Interviewer: The target is phosphohistidine phosphatase from Alphaproteobacteria, in a sequence that may be one domain of it: MRKLTLLRHAKSSWSDHGKADIDRPLTSRGRRGALKIGTYMAEHGIFPDLILCSPSRRTRETLSQINPFLPDGIEVQVEKSIYSAGHGDGLVCYLKSSAIEEAHVMIIGHNPTMQQMALNLASPTAENSYSMIEKKYPTAALTQIRFDIDDWSQLKGRGELLHYVTPKMLPGLPADEED
The binder is a 72-residue minibinder, and its starting sequence is: MEYPVELYNEDDEEYIIEYDEDTDLEEIREFIKEKGLTSYFVDPSKGPFDGYRAIAYHNLDKFLEYLEKLKQ

A model of the two together, with the target as the first chain:
């Protein structure tokens, strides 16, 4: 069994004072959205063994916000290719060829990559949230897919969609309008 | 030998410190408590910090235990 968790970074600021795109931080609303997702992950036992994180400020801040909800000692790898991964084919190839032994891998990245990977790797059913993923994949959207394989090199086709959740779908902390 | 440590509070304010064999773990504990830091990342690679790999912690005692092992 292998599990893949995809997380689009939380809401980021446009008020960056001339900062490059890669340096844009989260907004206050983005941080609260990340906290809702972290809470959901803890409640449902969504605990990665390895986190692949884009080098951008907004993905790293998303990670720091969810981290207190996760087990200690998780390895994090900052992967530049996530920042400009297009539709995600290269990341899938990376998973298959990297000799990753961890059974549960989480990728924290950007659209269109996160949405497109979720659509390409999850199996649609009448009862699951696949159609919601097709319609939108907002900031801090989280997707988990399970594959009946023993090694990432065996990854082919589609897996079972276990989770699709967004901050808007979750109860929680009061929303802040300053975003 | 120095191990880069990145620390964050709840507002994503980042603190970077360098940990080595001469660093007092109780001083790190006091700093984390004083600043209210909630996420801790340490690069376990020996040598200059490159920022591409880290081990993530949020439990203070487990983090300090790991730092102690890195002294070896």
């Amino acid at each position: 069994m292998r599990k893949l968790t995809l997380l689009r970074h939380a809401k980021s600021s446009w008020s960056d004072h001339g900062k490059a795109d890669i340096d844009r931080p989260l907004t206050s609303r983005g941080r609260r959205g990340a906290l809702k997702i972290g809470t959901y992950m803890a409640e449902h036992g969504i605990f990665p063994d390895l986190i692949l994180c884009s080098p951008s400020r907004r993905t790293r801040e998303t990670l720091s916000q969810i981290n207190p909800f996760l087990p200690d000692g998780i390895e994090v790898q900052v992967e530049k290719s996530i920042y400009s991964a297009g539709h995600g084919d290269g990341l899938v190839c990376y998973l298959k060829s990297s000799a990753i032994e961890e059974a549960h891998v989480m990728i924290i990245g950007h659209n269109p990559t996160m949405q497109q990977m979720a659509l390409n790797l999850a199996s649609p059913t009448a009862e699951n949230s696949y159609s919601m993923i097709e319609k939108k994949y907002p900031t801090a959207a989280l997707t988990q897919i399970r594959f009946d394989i023993d090694d990432w090199s065996q990854l082919k086709g589609r897996g079972e969609l276990l989770h699709y959740v967004t901050p808007k779908m979750l109860p929680g902390l009061p929303a802040d309008e300053e975003d | 030998m120095e191990y880069p440590v990145e620390l964050y509070n709840e507002d994503d304010e980042e603190y970077i410190i360098e940990y080595d064999e001469d660093t007092d773990l109780e001083e790190i504990r006091e700093f984390i408590k004083e600043k209210g830091l909630t996420s801790y990342f340490v690069d376990p690679s020996k040598g200059p910090f490159d920022g591409y790999r880290a081990i993530a912690y949020h439990n203070l005692d487990k983090f300090l235990e790991y730092l102690e092992k890195l002294k070896q």
Where does this binder sit?

Designer: On two neighbouring surfaces of the target. One is a helix that includes R60, E61, S64, Q65 and N67. The other is an edge strand, G73 to E79. The binder's fourth strand, around Y52 to Y57, pairs with that target strand backbone to backbone, and the binder's R53 makes a salt bridge with the target's E75. The binder's Y8, D12, S39 and F41 cover the target's helix, while its H58 and N59 reach the loop at the target's L70 and D72. Everything here is computed, not measured: a structure prediction model supplies the poses, and its confidence in each variant's interface is what we read as a change in binding.

Interviewer: The first step makes T38I+R53Y. Is that an upgrade?

Designer: No, a predicted downgrade, so the starting design stays the best design so far. R53 sits in the fourth strand and holds the target's E75 by a salt bridge. T38, in the third strand, only grazes the target's P68. The variant's own pose is too uncertain to read new contacts from. My inference is that tyrosine, having no positive charge, gives up the attraction to E75, though the step can't separate the two changes.

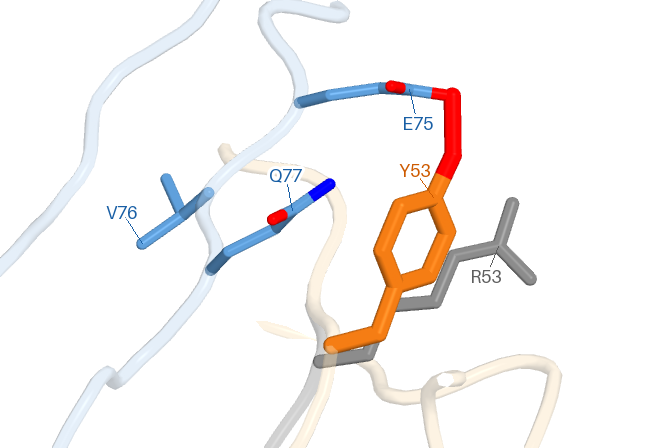
R53Y on the binder, with the old side chain in gray, the new one in orange and the target's E75, V76 and Q77 in blue. The close-ups each come from a single predicted structure, whose polar contacts are dashed; the text counts only contacts that most of the models share.

Interviewer: Next comes Y52V+N59Q. Can I order it without worrying about losing binding?

Designer: No, binding likely drops, and by a lot. The best design is unchanged. Y52 pairs with the target's V78 through its backbone, and N59, in the loop after the strand, uses its backbone to hold the target's D72. Any residue has a backbone, so lost hydrogen-bonding ability is a poor explanation. Valine does lack tyrosine's large aromatic ring, which may matter, but the model doesn't settle on a pose that would show it.

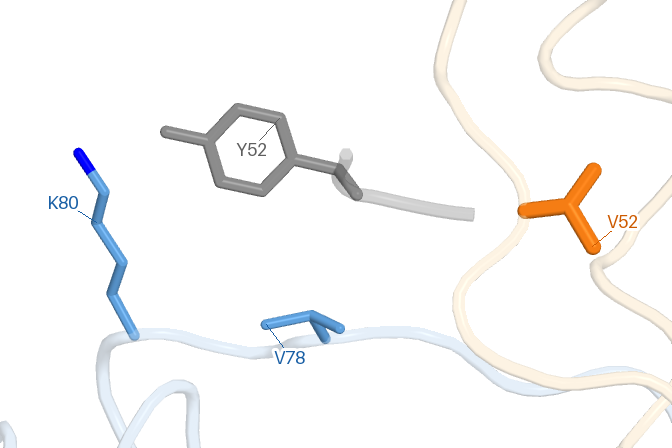
Y52V on the binder, beside the target's V78 and K80.

Interviewer: Then E14Y+F41H. Is this variant expected to keep, gain or lose binding?

Designer: It is likely to lose binding, heavily, so neither change is kept. E14, in the second strand, forms a salt bridge with the target's R57. F41, in the third strand, packs against the target's L63, S64, N67 and V76. The likely trouble is that tyrosine removes the negative charge facing R57 while histidine puts a more polar ring where a greasy one was. Which of the two costs more is unknown.

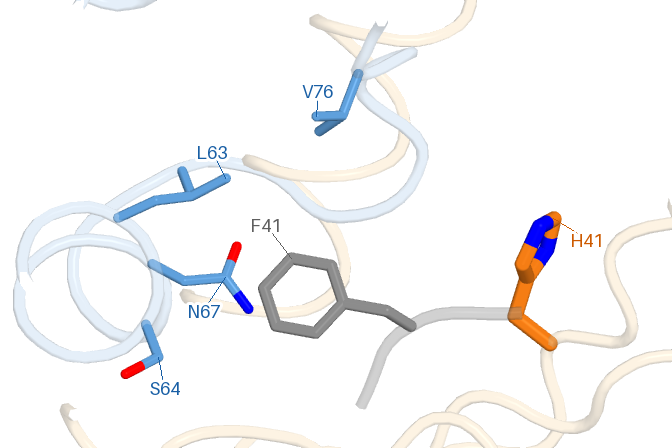
F41H on the binder, with the target's L63, S64, N67 and V76.

Interviewer: True or false: T38D+R53Y strengthens binding.

Designer: False; binding is predicted to get much weaker, and the best design stands. R53Y again removes the partner of the target's E75, just as in the first step. The difference lies at position 38, where isoleucine gave a plain loss and aspartate gives a large one. With R53Y present in both, aspartate looks like the poorer choice of the two. A charged side chain beside the target's nonpolar P68 is a plausible reason.

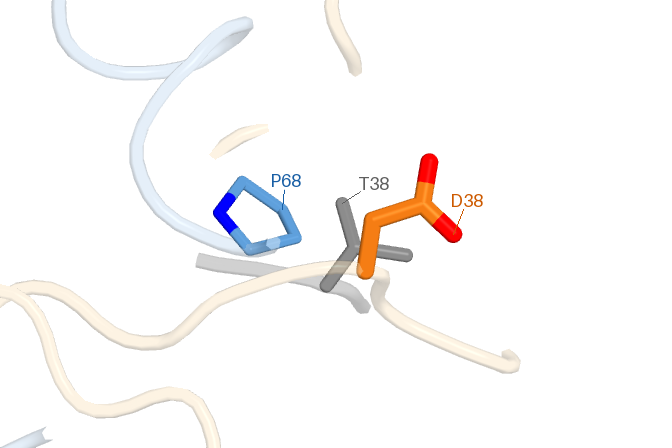
T38D on the binder, near the target's P68.

Interviewer: How does binding shift, if at all, with H58S+N59D?

Designer: It shifts downward in the prediction, plainly but not drastically, so both changes are dropped. This time the new contacts are readable. H58 had packed on the target's N67, P68 and D72, and its side chain had bonded to the backbone of L70. S58 keeps only the packing on P68 and its own backbone bond to D72. D59 also keeps its backbone bond to D72, but it now places a negative charge near that negative residue. Repulsion there may contribute, as may the contacts lost at 58.

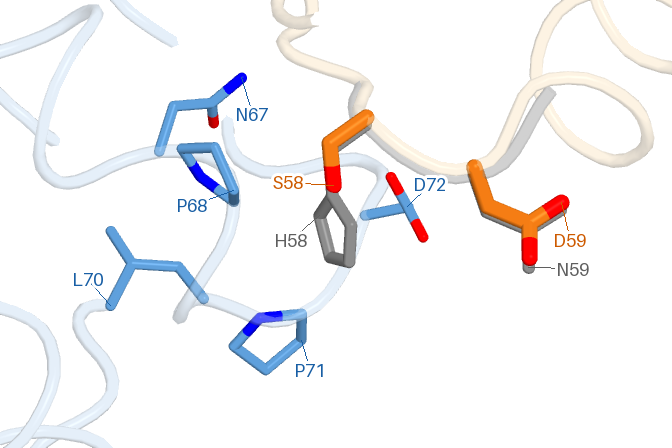
H58S+N59D on the binder, around the target's N67, P68, L70, P71 and D72.

Interviewer: Compared with the best design so far, does F41V+Y52D improve binding?

Designer: No, binding is predicted to decline sharply, and nothing carries forward. F41 covers the target's L63, S64, N67 and V76, and Y52 pairs with V78 in the target's edge strand. Valine is still greasy but much smaller than phenylalanine, and aspartate swaps a large aromatic for a small charged group. Lost size and aromatic character at both positions would fit the result, and would fit the earlier histidine and valine variants too. That remains an inference, since the variant has no dependable pose.

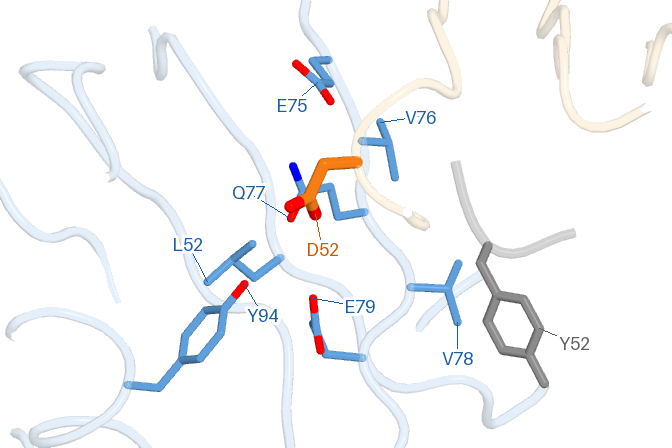
Y52D on the binder, near the target's V76, Q77, V78 and E79.

Interviewer: The next step is D12Y+E14I. Upgrade or not?

Designer: No, a large downgrade by the prediction, and the best design is still the starting one. Both residues lie in the second strand. D12 hydrogen-bonds to the target's S64 and Q65, though it also sits near the like-charged E61. E14 has its salt bridge with R57. Isoleucine can't replace that charge, which is the simplest explanation and also fits the earlier E14Y. Tyrosine's bulk at 12 could be a second problem, but the changes came together.

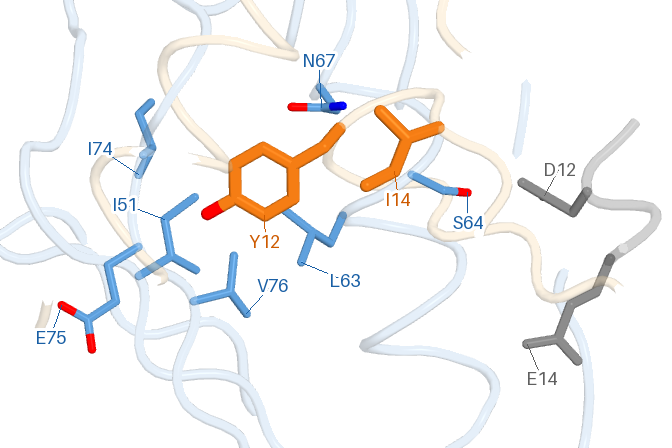
D12Y+E14I on the binder, with the target's L63, S64, N67 and V76 among the residues nearby.

Interviewer: Can I order I55Y+N59R without worrying about losing binding?

Designer: No, binding likely drops a great deal, so I55 and N59 both stay. I55, in the fourth strand, packs on the target's G73 and E75. N59 bonds through its backbone to D72. On charge alone, arginine near D72 might have looked attractive, so charge doesn't explain this outcome. Tyrosine's greater bulk in place of isoleucine is a possible cause, but no reliable new contacts are there to confirm it.

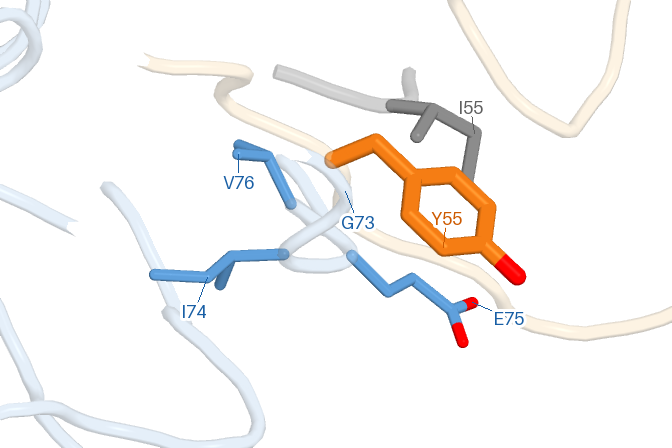
I55Y on the binder, beside the target's G73, I74, E75 and V76.

Interviewer: What about D11E+E21K? Should I expect it to keep, gain or lose binding?

Designer: It is likely to gain binding, so both changes carry forward into a new best design. The contacts hardly account for it. Residue 11, in a loop, skims the target's R31 and Q65 before and after, and residue 21 has no steady contact with the target either way. Glutamate keeps the negative charge near R31 on a longer side chain, which may help, but the step doesn't show which change matters.

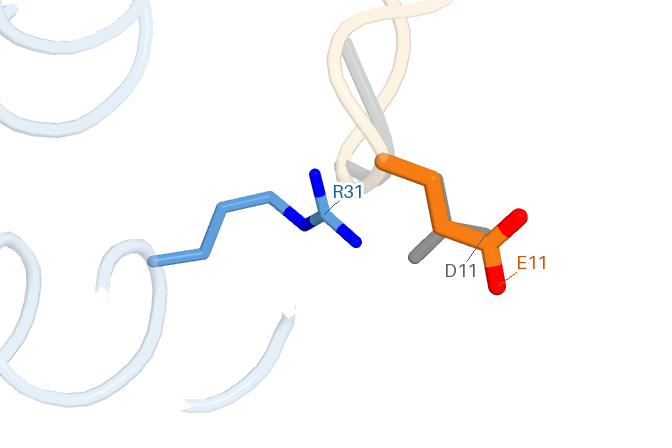
D11E on the binder, near the target's R31.

Interviewer: From that design, true or false: E11D+R53E strengthens binding.

Designer: False; binding is predicted to get far weaker, and E11 and R53 remain. E11D simply undoes the change just gained. R53E is more drastic, because it replaces the positive partner of the target's E75 with a negative residue. Like charges facing each other are the likeliest reason, although no trustworthy pose shows them and the return to aspartate at 11 may add to the loss.

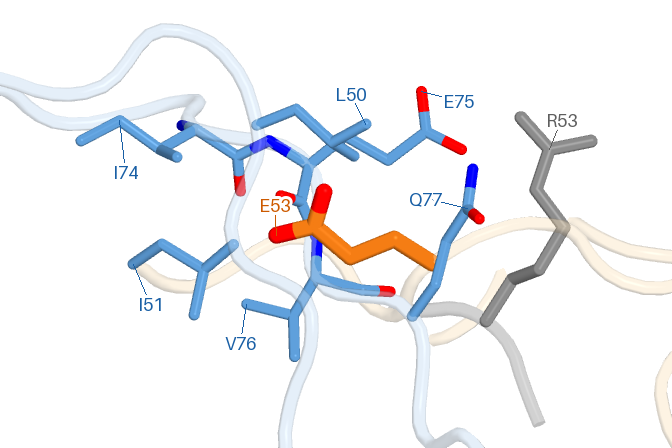
R53E on the binder, around the target's I74, E75, V76 and Q77.

Interviewer: How does binding shift with D12A+Y57F?

Designer: It shifts upward in the prediction, and both changes join the best design. D12 had hydrogen bonds to the target's S64 and Q65 and a backbone bond to R57, but sat close to the negative E61. A12 gives up those bonds and keeps packing on E61 and Q65. F57, in the fourth strand, retains all that Y57 did: a backbone bond to N67 and packing on D72 and G73. Relief from the repulsion at E61 may be what helps. Losing the charge isn't enough by itself, though, since D12Y did that too and came out far worse alongside E14I.

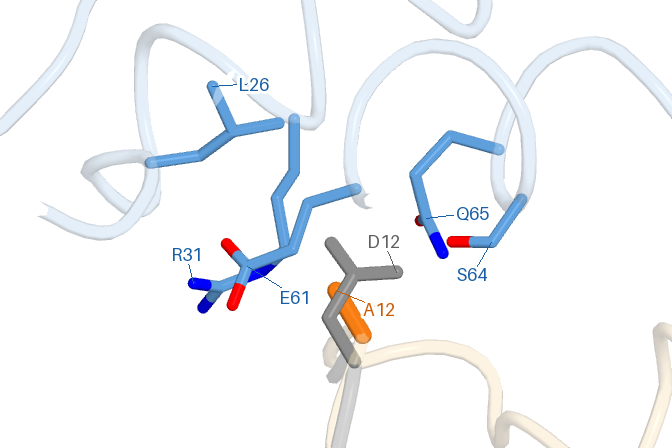
D12A on the binder, with the target's R31, E61, S64 and Q65.

Interviewer: Compared with the best design so far, does D50L+K69S improve binding?

Designer: No, binding is predicted to be on a par, so neither change is adopted. D50 sits in the loop before the fourth strand and K69 in the second helix. Neither has a steady contact with the target, before or after, which fits the flat result.

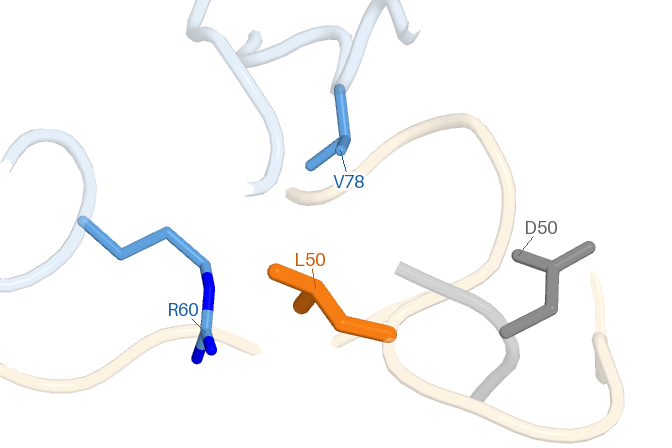
D50L on the binder, near the target's R60 and V78.

Interviewer: Is A12L+F57W an upgrade?

Designer: No, a steep predicted downgrade, and A12 and F57 are retained. A12 packs on the target's E61 and Q65, while F57 packs on D72 and G73. Both replacements are greasy like the residues they replace, but larger. Too much bulk at one or both places is my inference; the model offers no settled pose to say which.

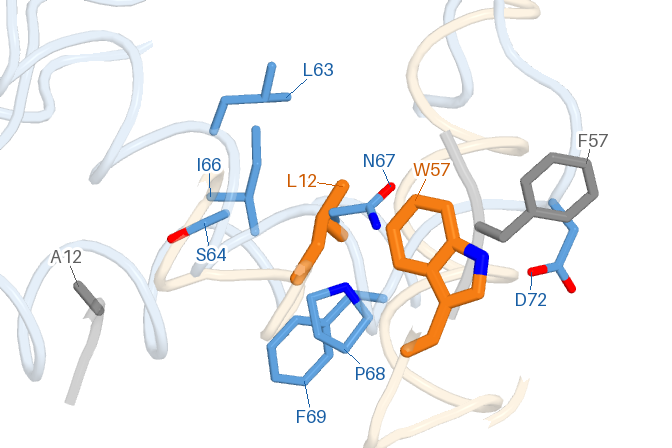
A12L+F57W on the binder, with the target's S64, N67, P68 and D72 among the residues nearby.

Interviewer: Can I order Y8W+F57K without worrying about losing binding?

Designer: No, binding likely drops heavily, and the best design is unchanged. Y8, in the first strand, hydrogen-bonds to the target's R60 and packs on S64. Tryptophan is aromatic but larger, and it lacks tyrosine's hydroxyl group. At 57, lysine replaces an aromatic ring with a flexible charged chain. Losing that ring may hurt even with the negative D72 close by, but the two changes can't be told apart.

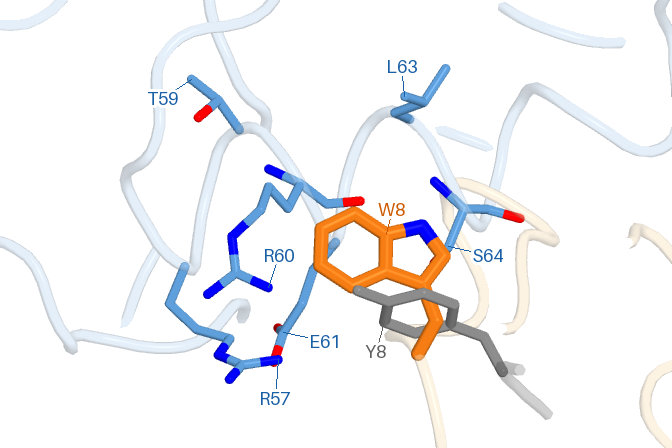
Y8W on the binder, near the target's R60, E61, L63 and S64.

Interviewer: Is G51N+H58S expected to keep, gain or lose binding?

Designer: It is likely to gain binding, and both changes enter the best design. N51, at the start of the fourth strand, touches the target's V78 and E79 only lightly. S58 loses the side-chain bond to the backbone of L70 but keeps its packing on P68 and its backbone bond to D72. The new contacts appear elsewhere: E6 forms a salt bridge with the target's R60, and the backbones of E10 and E11 bond to Q65 and R31, while N9 loses its bond to Q65. Why these two changes would bring that about isn't clear from the contacts. H58S also appeared in the losing pair with N59D, which throws more suspicion on N59D, though the surrounding design has changed since.

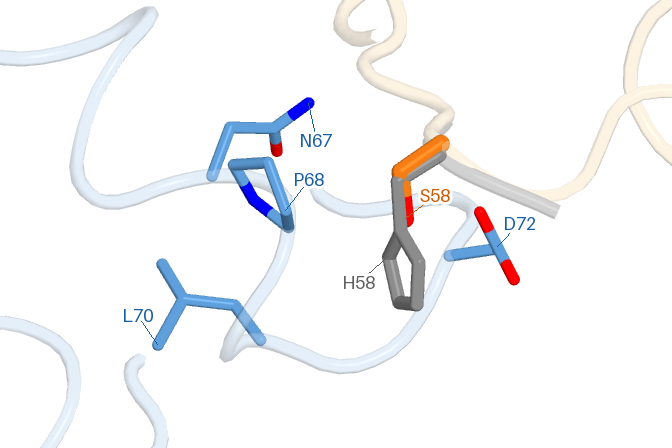
H58S on the binder, around the target's N67, P68, L70 and D72.

Interviewer: True or false: Y8F+D50L strengthens binding.

Designer: False; binding is predicted to become much weaker, and neither change is kept. Phenylalanine lacks the hydroxyl group that lets Y8 hydrogen-bond to the target's R60, a loss that would also fit Y8W. D50 now packs on the target's P55 and K80 and pairs with K80 through its backbone. D50L was neutral beside K69S in an earlier background, so Y8F is the stronger suspect, but not a proven one.

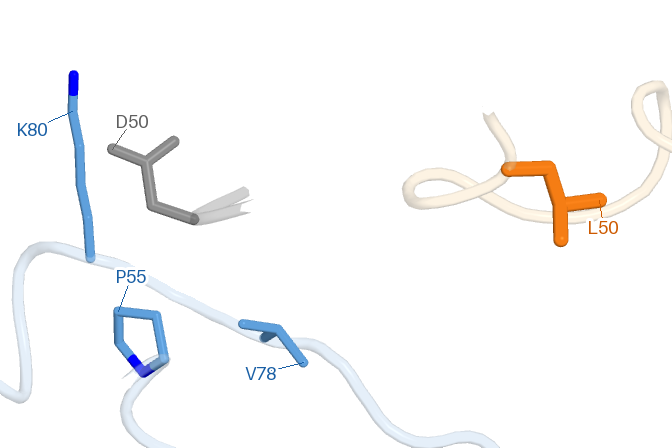
D50L on the binder, near the target's P55, V78 and K80.

Interviewer: So which design comes out on top?

Designer: The one carrying D11E+E21K+D12A+Y57F+G51N+H58S, predicted to be far better than the start. Its sequence is: MEYPVELYNEEAEEYIIEYDKDTDLEEIREFIKEKGLTSYFVDPSKGPFDNYRAIAFSNLDKFLEYLEKLKQ

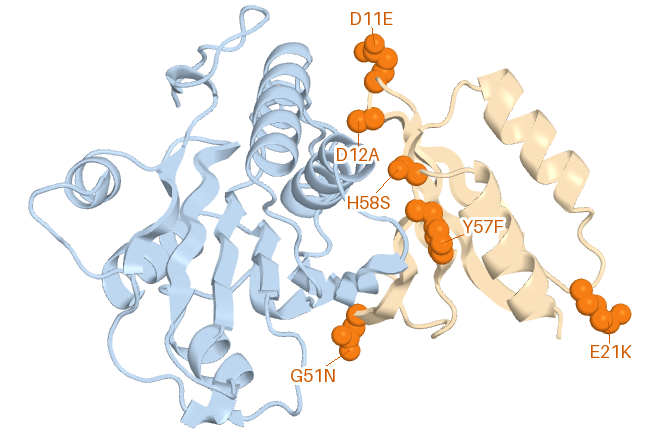
The whole complex, with the target in pale blue, the binder in pale orange and the side chains that differ from the start as orange spheres.

Interviewer: What does this target want from a binder?

Designer: The predictions favor a strand that pairs with the target's G73 to V78, carried here by Y52, A54 and A56. Within it, position 53 wants a positive charge for the target's E75, since tyrosine and glutamate both sit in losing pairs. Position 52 seems to want its large aromatic, and I55 is best left alone.

Against the target's helix, position 41 favors phenylalanine over histidine or valine, and position 8 favors tyrosine, which reaches R60. Negative residues suit the positive patch: E6 and E14 both pair with R60 in the final design, and E11 pairs with R31. Position 12, close to the negative E61, does best with small, uncharged alanine; tyrosine and leucine there both belong to losing pairs.

Near D72, position 57 favors phenylalanine over tryptophan or lysine, serine is acceptable at 58, and N59 should stay, because every pair that changed it lost. Avoid negative charge near E75 or D72, and extra bulk at 12 and 57. Most of these changes were made in pairs, so treat each lesson as a strong hint, not a separate proof.